Side-chain substitutions in a minibinder against a Sphingobium DUF2442 protein

The binding site on this DUF2442 domain-containing protein from Sphingobium mixes nonpolar and charged side chains along a helix and nearby loops. Covering nonpolar groups is generally favorable, but stripping water from charged ones has a cost, and a binder must balance the two. Here a helical minibinder of 91 residues is varied against that surface. All structures and effects on binding described below are computed, not measured.

Target sequence: MGELTQEQFEEAVRRGEHDLAIKPRARAVRYDRSSGRIMIDLVSGATFSFPATLAQGLERASADRLEKVEIAGAGFGLHWEELDADLTVEGLLAGRFGSLRYMAQRFGSDWDSEAAE

Starting binder: SENEMALDIFYQLHVEAKEASEKKLKKKGRVMDNKALSKIVFKAANLMLKGEDLDKLTEEDVADEDVDEEDIADMLEETKKVGRKILKRLQ

Computed backbone of the complex, before any changes:
């Protein structure tokens, strides 16, 4: 029987605590009109930015829509409601600006080559 | 699967409710009680999985003799807000 158990809850909490301790998270995000970049302040205190035109769903969006960005999922993600676009902070820091399909289409099928030299 | 969905709801509610509650209590100079939060999240997640209204969860349902009533109210309010956001995303 698939009742909601304390054990299932404890597993989810354990996973959540691990991710909160390990994964990068945004504490603030904004779009900078003058540079065309998404600017991210990480919880760690580091800052990170990328041109909006790199990212799936953002690449042809107006500045007014790009400014309406919010932090999602306790800081693990970024969300643009008007664009229905989502990006993960972990993915962005790893150089992923969209789905695997988007990356292959935009940047070539060997965009994630491990042997890139 | 139903088990993966249940774990995902517990995971999402836990991490998001914790962050929201800590932020709200910190603004008041308060320290969040993790055990009290876990009780609130557990009960809220069960309502979400059953498709029941989160407003059914009351402060009395999650009261704790060792935790300030105002802190309980704040954590419950934040947990419900987060729960509603999660439910919207699943639709």
């Amino acid at each position: 029987m698939g009742e909601l158990t304390q054990e299932q809850f404890e597993e989810a909490v354990r996973r959540g605590e691990h991710d909160l301790a390990i994964k990068p998270r945004a504490r603030a995000v904004r779009y900078d009109r003058s540079s065309g970049r998404i600017m991210i302040d990480l919880v760690s205190g580091a800052t990170f930015s990328f041109p909006a035109t790199l990212a799936q769903g953002l690449e042809r969006a107006s500045a007014d829509r790009l400014e309406k960005v919010e932090i999602a999922g306790a800081g693990f993600g970024l969300h643009w409601e008007e664009l229905d676009a989502d990006l993960t902070v972990e993915g962005l820091l790893a150089g992923r600006f969209g789905s695997l399909r988007y990356m292959a289409q935009r940047f070539g099928s060997d965009w994630d080559s491990e042997a890139a030299e | 699967s139903e088990n993966e969905m249940a774990l995902d709801i517990f995971y999402q509610l836990h991490v998001e409710a914790k962050e929201a509650s800590e932020k709200k209590l910190k603004k008041k100079g308060r320290v969040m009680d993790n055990k009290a939060l876990s009780k609130i999240v557990f009960k809220a997640a069960n309502l979400m999985l059953k498709g029941e209204d989160l407003d059914k969860l009351t402060e009395e349902d999650v009261a704790d003799e060792d935790v300030d009533e105002e802190d309980i109210a704040d954590m419950l309010e934040e947990t419900k807000k987060v729960g509603r956001k999660i439910l919207k995303r699943l639709q």

Substitutions are always in the binder. Each mutant is compared with its parent, the best design up to that point.

Binding after K18M is predicted to be weaker. In the parent, Lys18 on the binder's first helix lies against target Glu17 and forms a salt bridge with it. Methionine is similarly long but uncharged, so the lost ion pair is a plausible cause, although the mutant cannot be placed reliably on the target.

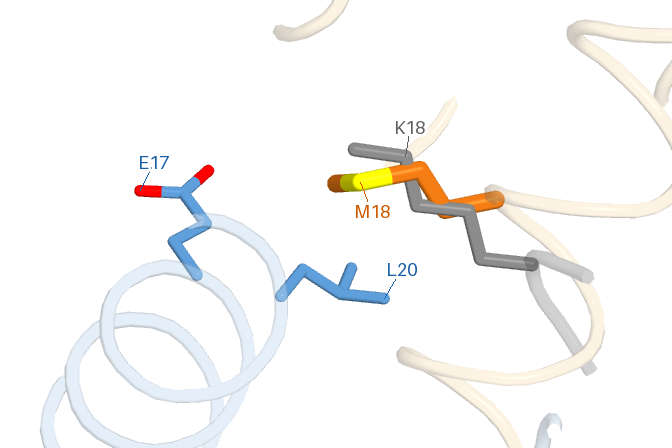
K18M beside target Glu17 and Leu20, with the old side chain gray, the new one orange and target residues blue. The close-ups each come from a single predicted structure, whose polar contacts are dashed; the text follows the consensus of the predictions, so the two can differ.

Binding-wise, the K18L mutant is modelled as impaired. Leucine likewise offers no charge to target Glu17, and the bound arrangement is again uncertain. Hydrocarbon alone seems a poor replacement for lysine here, and the parent stands.

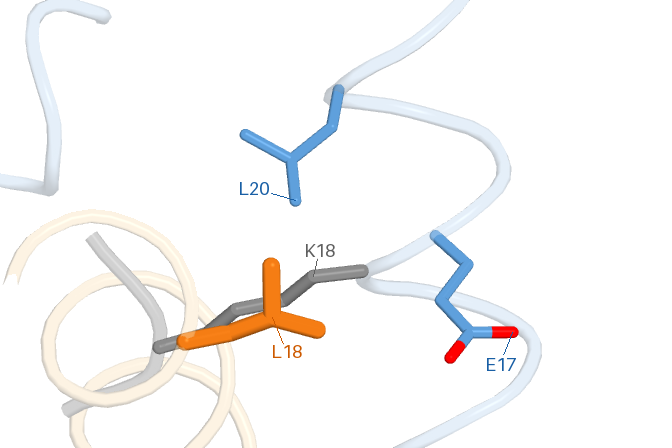
K18L beside target Glu17 and Leu20.

The V15W + K18V mutant is expected to bind far less avidly than the parent. Binder Val15 normally fits against target Gly16, Leu20 and Ala74. Tryptophan may crowd that space while K18V removes the charge, but without a dependable structure neither effect can be confirmed. Both substitutions are dropped.

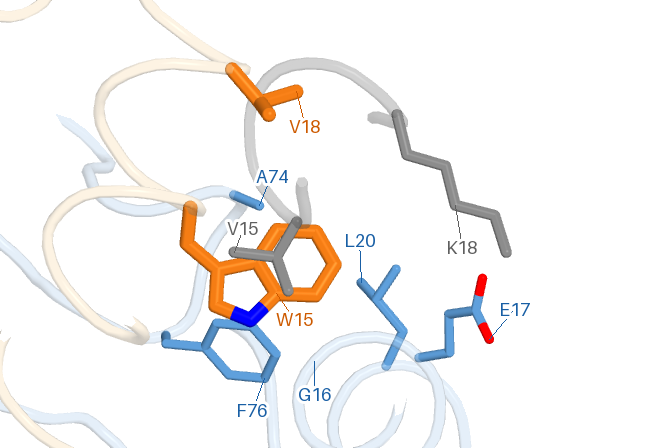
V15W + K18V with target Gly16, Glu17, Leu20, Ala74 and Phe76.

Binding after H14Y is predicted to be stronger. His14, on the binder's first helix, touches target Val13 and hydrogen-bonds to Glu17. Tyrosine preserves both interactions and also packs against Glu17, suggesting that its larger ring covers the target helix more fully. This mutant becomes the parent.

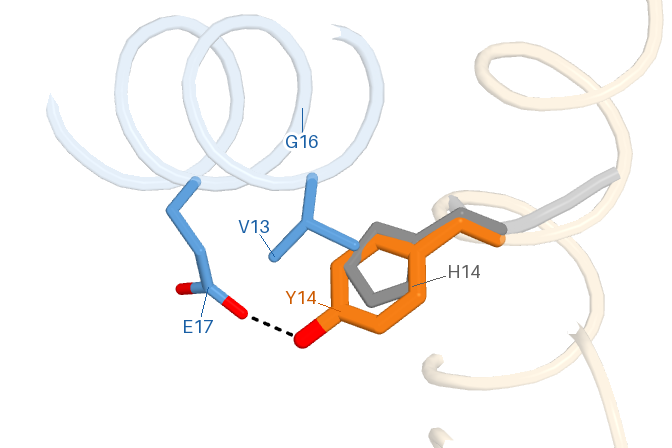
H14Y with target Val13, Gly16 and Glu17.

In computed binding, the N3Q + E16H mutant is severely impaired. Binder Asn3 hydrogen-bonds to target Gln8, which glutamine only grazes, and binder Leu7 loses contact with target Glu11. The new His16 stays against target Gly73 and adds packing and a backbone hydrogen bond at Ala74. The lost contacts or the removal of a negative charge may outweigh these gains. The parent is retained.

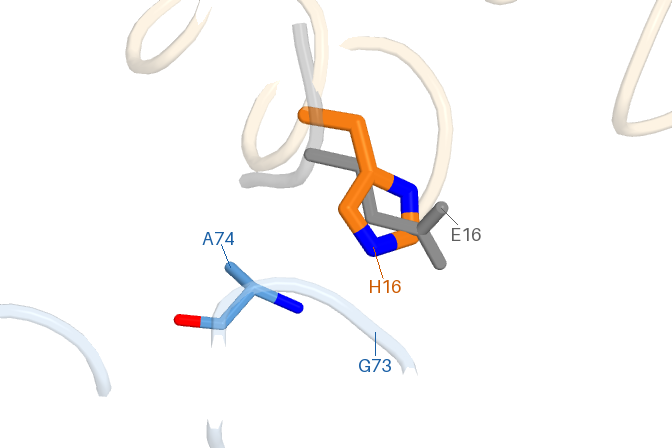
E16H beside target Gly73 and Ala74.

The N3D + E19D mutant is expected to bind more avidly than the parent. Binder Asp3 gives up the hydrogen bond to target Gln8. Farther along the helix, Asp19 keeps the contact with target Ala74 and forms a salt bridge to target Arg25, which Glu19 makes in the starting design but not in the parent. That pairing may explain the gain, though neither substitution is tested alone. Both are carried forward.

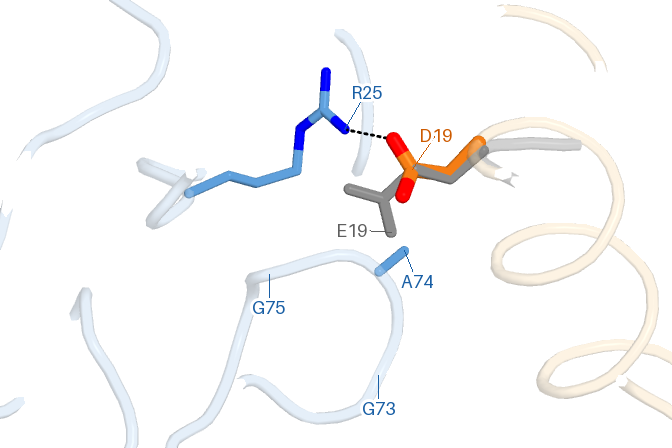
E19D with target Arg25, Gly73, Ala74 and Gly75.

Predicted binding after S38Q is about the same. Ser38, on the binder's second helix, rests against target Phe9, and the longer glutamine reaches Val13 as well. The added contact brings no evident benefit, so the parent keeps serine.

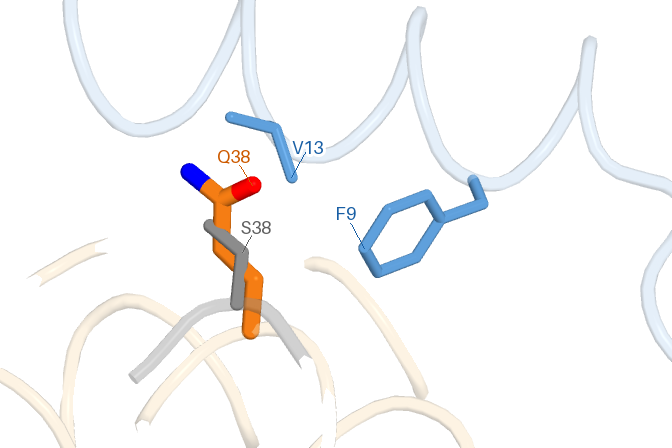
S38Q with target Phe9 and Val13.

Binding-wise, the E2V + A6V mutant is modelled as essentially unchanged. Near the binder's amino terminus, Glu2 merely brushes target Met1, and Val2 has no lasting contact. Binder Ala6 grazes target Leu4, while Val6 grazes Leu4 and Gln8. Such glancing contacts probably bury little surface, and neither valine is kept.

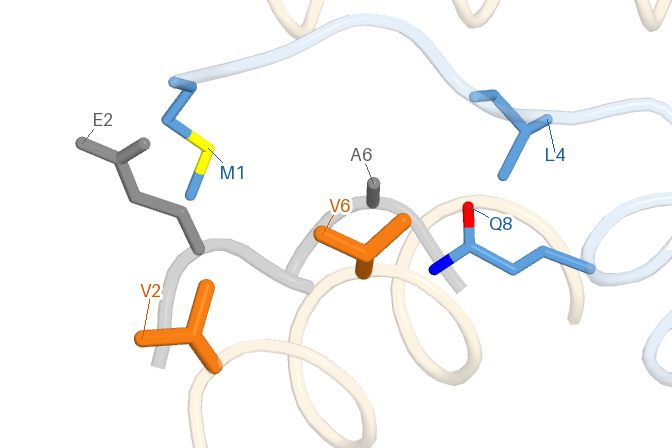
E2V + A6V with target Met1, Leu4 and Gln8.

The E16H + F42R mutant is expected to bind far less avidly than the parent. Binder His16 touches target Gly73, as glutamate does. On the second helix, binder Phe42 packs against target Phe9; arginine still reaches that ring and hydrogen-bonds to target Gln6, but brings a charge to a nonpolar contact. That may be costly, yet E16H has now appeared in two poor mutants and could also be responsible. Neither is adopted.

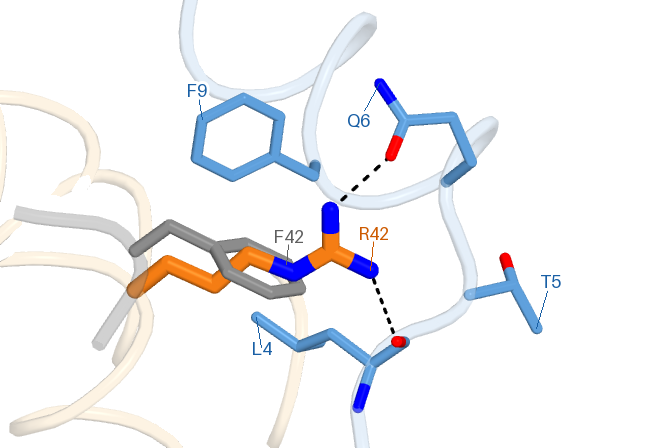
F42R with target Leu4, Thr5, Gln6 and Phe9.

Binding after Y14L + F42G is predicted to be much weaker. The binder loses the tyrosine that engages target Val13 and Glu17 and the phenylalanine that meets target Phe9. Glycine also tends to destabilize helices. No reliable complex emerges to distinguish these explanations, and the parent stands.

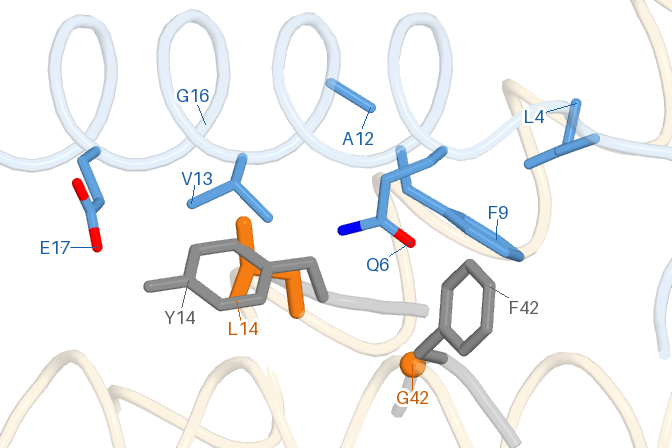
Y14L + F42G with target Leu4, Gln6, Phe9, Ala12, Val13, Gly16 and Glu17.

In computed binding, the Y11K + S38Q mutant is improved. Tyr11, on the binder's first helix, lies against target Arg15, Gly16 and Asp19 and hydrogen-bonds to the aspartate. Lysine makes this a salt bridge, although it approaches the like charge of target Lys23. Binder Gln38 again reaches target Val13. Elsewhere, binder Glu4 pairs with target Arg15, binder Ala6 and Leu7 gain packing, and binder Phe10 leaves target Phe9. Since S38Q alone is neutral in the same parent, the gain probably comes from Lys11, by itself or with Gln38. Both enter the new parent.

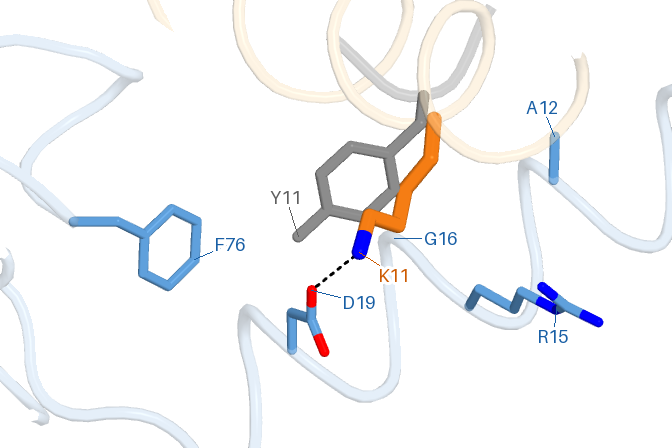
Y11K with target Ala12, Arg15, Gly16, Asp19 and Phe76.

The K11L mutant is expected to bind far less avidly than the parent. Leucine still touches target Arg15 but loses Gly16 and the salt bridge to target Asp19. The ion pair between binder Glu4 and target Arg15 also disappears, along with some more distant packing. Lysine is retained. The order lysine, tyrosine, leucine suggests that the target aspartate is served best by an opposite charge and next by a neutral hydrogen-bond donor.

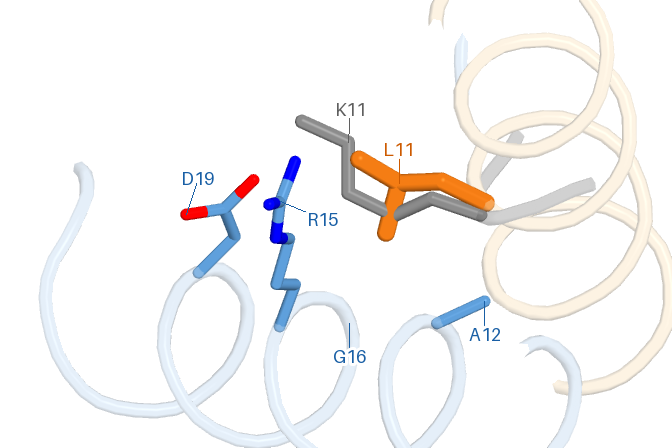
K11L with target Ala12, Arg15, Gly16 and Asp19.

Binding-wise, the Y14I + K18H mutant is modelled as severely impaired. Binder Ile14 finds nonpolar contacts with target Phe9, Ala12 and Val13, but lacks tyrosine's hydrogen bond to Glu17. Binder His18 makes no persistent contact, whereas lysine pairs with target Glu17 and touches Leu20. The new packing apparently cannot compensate for abandoning the glutamate, and the mutant is discarded.

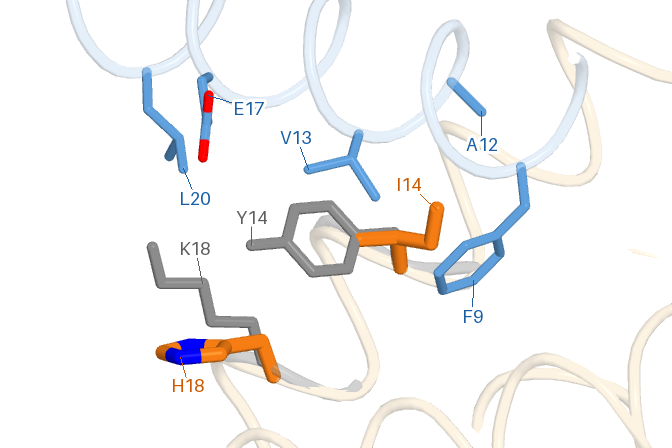
Y14I + K18H with target Phe9, Ala12, Val13, Glu17 and Leu20.

Predicted binding after V15L is about the same. Both side chains meet target Gly16, Leu20 and Phe76, so the patch seems to accept an extra carbon without rewarding it. Valine stays.

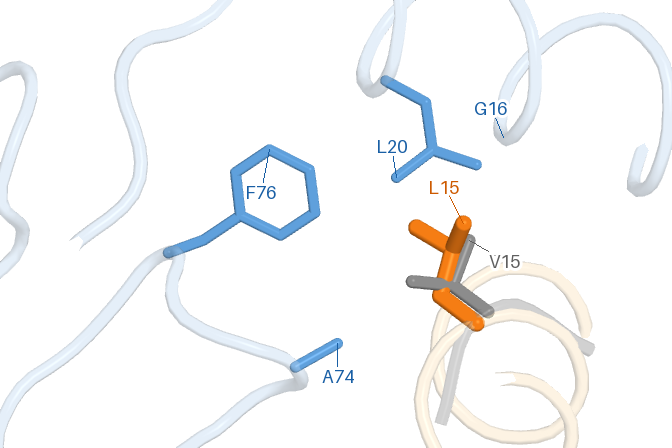
V15L with target Gly16, Leu20, Ala74 and Phe76.

In computed binding, the A6Y + Q38Y mutant is essentially unchanged. Binder Tyr6 only brushes target Met1, against which alanine packs. Binder Tyr38 keeps glutamine's contacts with target Phe9 and Val13 and adds a hydrogen bond to Gln6. Among other shifts, binder Lys50 pairs with target Glu3 and binder Lys18 leaves target Leu20. Gains and losses may cancel, and the parent is retained.

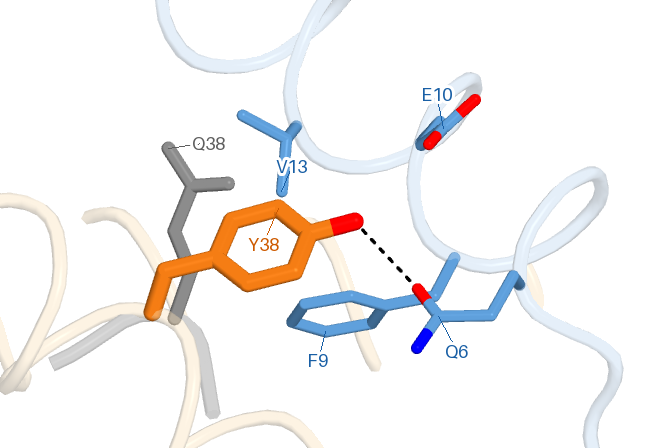
Q38Y with target Gln6, Phe9, Glu10 and Val13.

The F10W + K50I mutant is expected to bind about as well as the parent. Either ring at binder position 10 rests on target Leu4, and K50I removes only a faint contact with target Gly2. Nearby packing rearranges with no apparent net benefit, so neither substitution is kept.

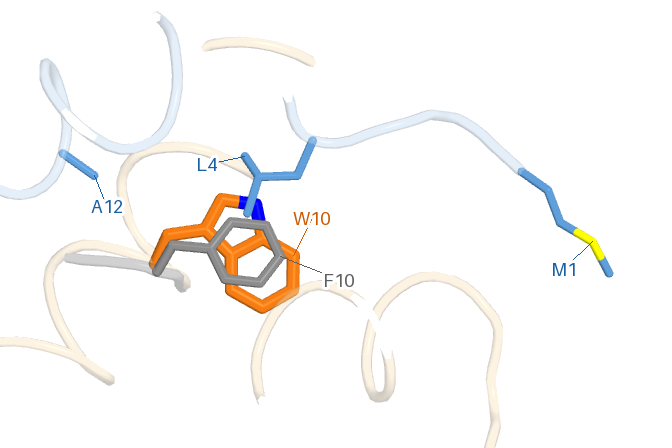
F10W with target Met1, Leu4 and Ala12.

The best design overall carries N3D + Y11K + H14Y + E19D + S38Q. Its interface is modelled with confidence, and its predicted binding is far better than that of the starting design.

Final binder: SEDEMALDIFKQLYVEAKDASEKKLKKKGRVMDNKALQKIVFKAANLMLKGEDLDKLTEEDVADEDVDEEDIADMLEETKKVGRKILKRLQ

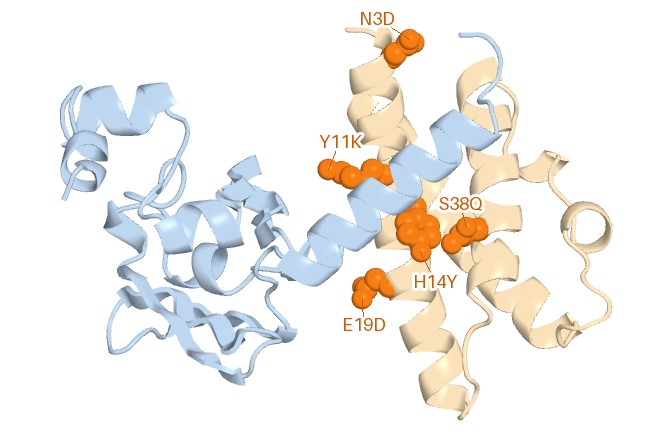
The final complex, with the target pale blue, the binder pale orange and side chains that differ from the start as orange spheres.

Against this target, the predictions favor a first binder helix that supplies partners for the acidic residues of the target helix: lysine at position 11 for target Asp19, and tyrosine at 14 with lysine at 18 for target Glu17. Binder Glu4 complements target Arg15, while valine or leucine at 15 suits the patch around target Leu20. Aspartates at binder positions 3 and 19 are favored as a pair, although the salt bridge to target Arg25 is absent from the final model. Nonpolar packing completes the interface, with binder Phe10, Phe42 and Leu49 around target Leu4, and binder Val41 and Phe42 against target Phe9.

Binder positions 2, 6, 38 and 50 appear tolerant, and extra bulk there shows no clear benefit in itself. The predictions disfavor nonpolar replacements for the lysines at 11 and 18. They also caution against aliphatic residues at 14, tryptophan at 15, histidine at 16, and arginine or glycine at 42, though these are seen only in double mutants. Above all, they favor keeping polar partners for target Glu17 and Asp19 over trading those partners for more nonpolar contact.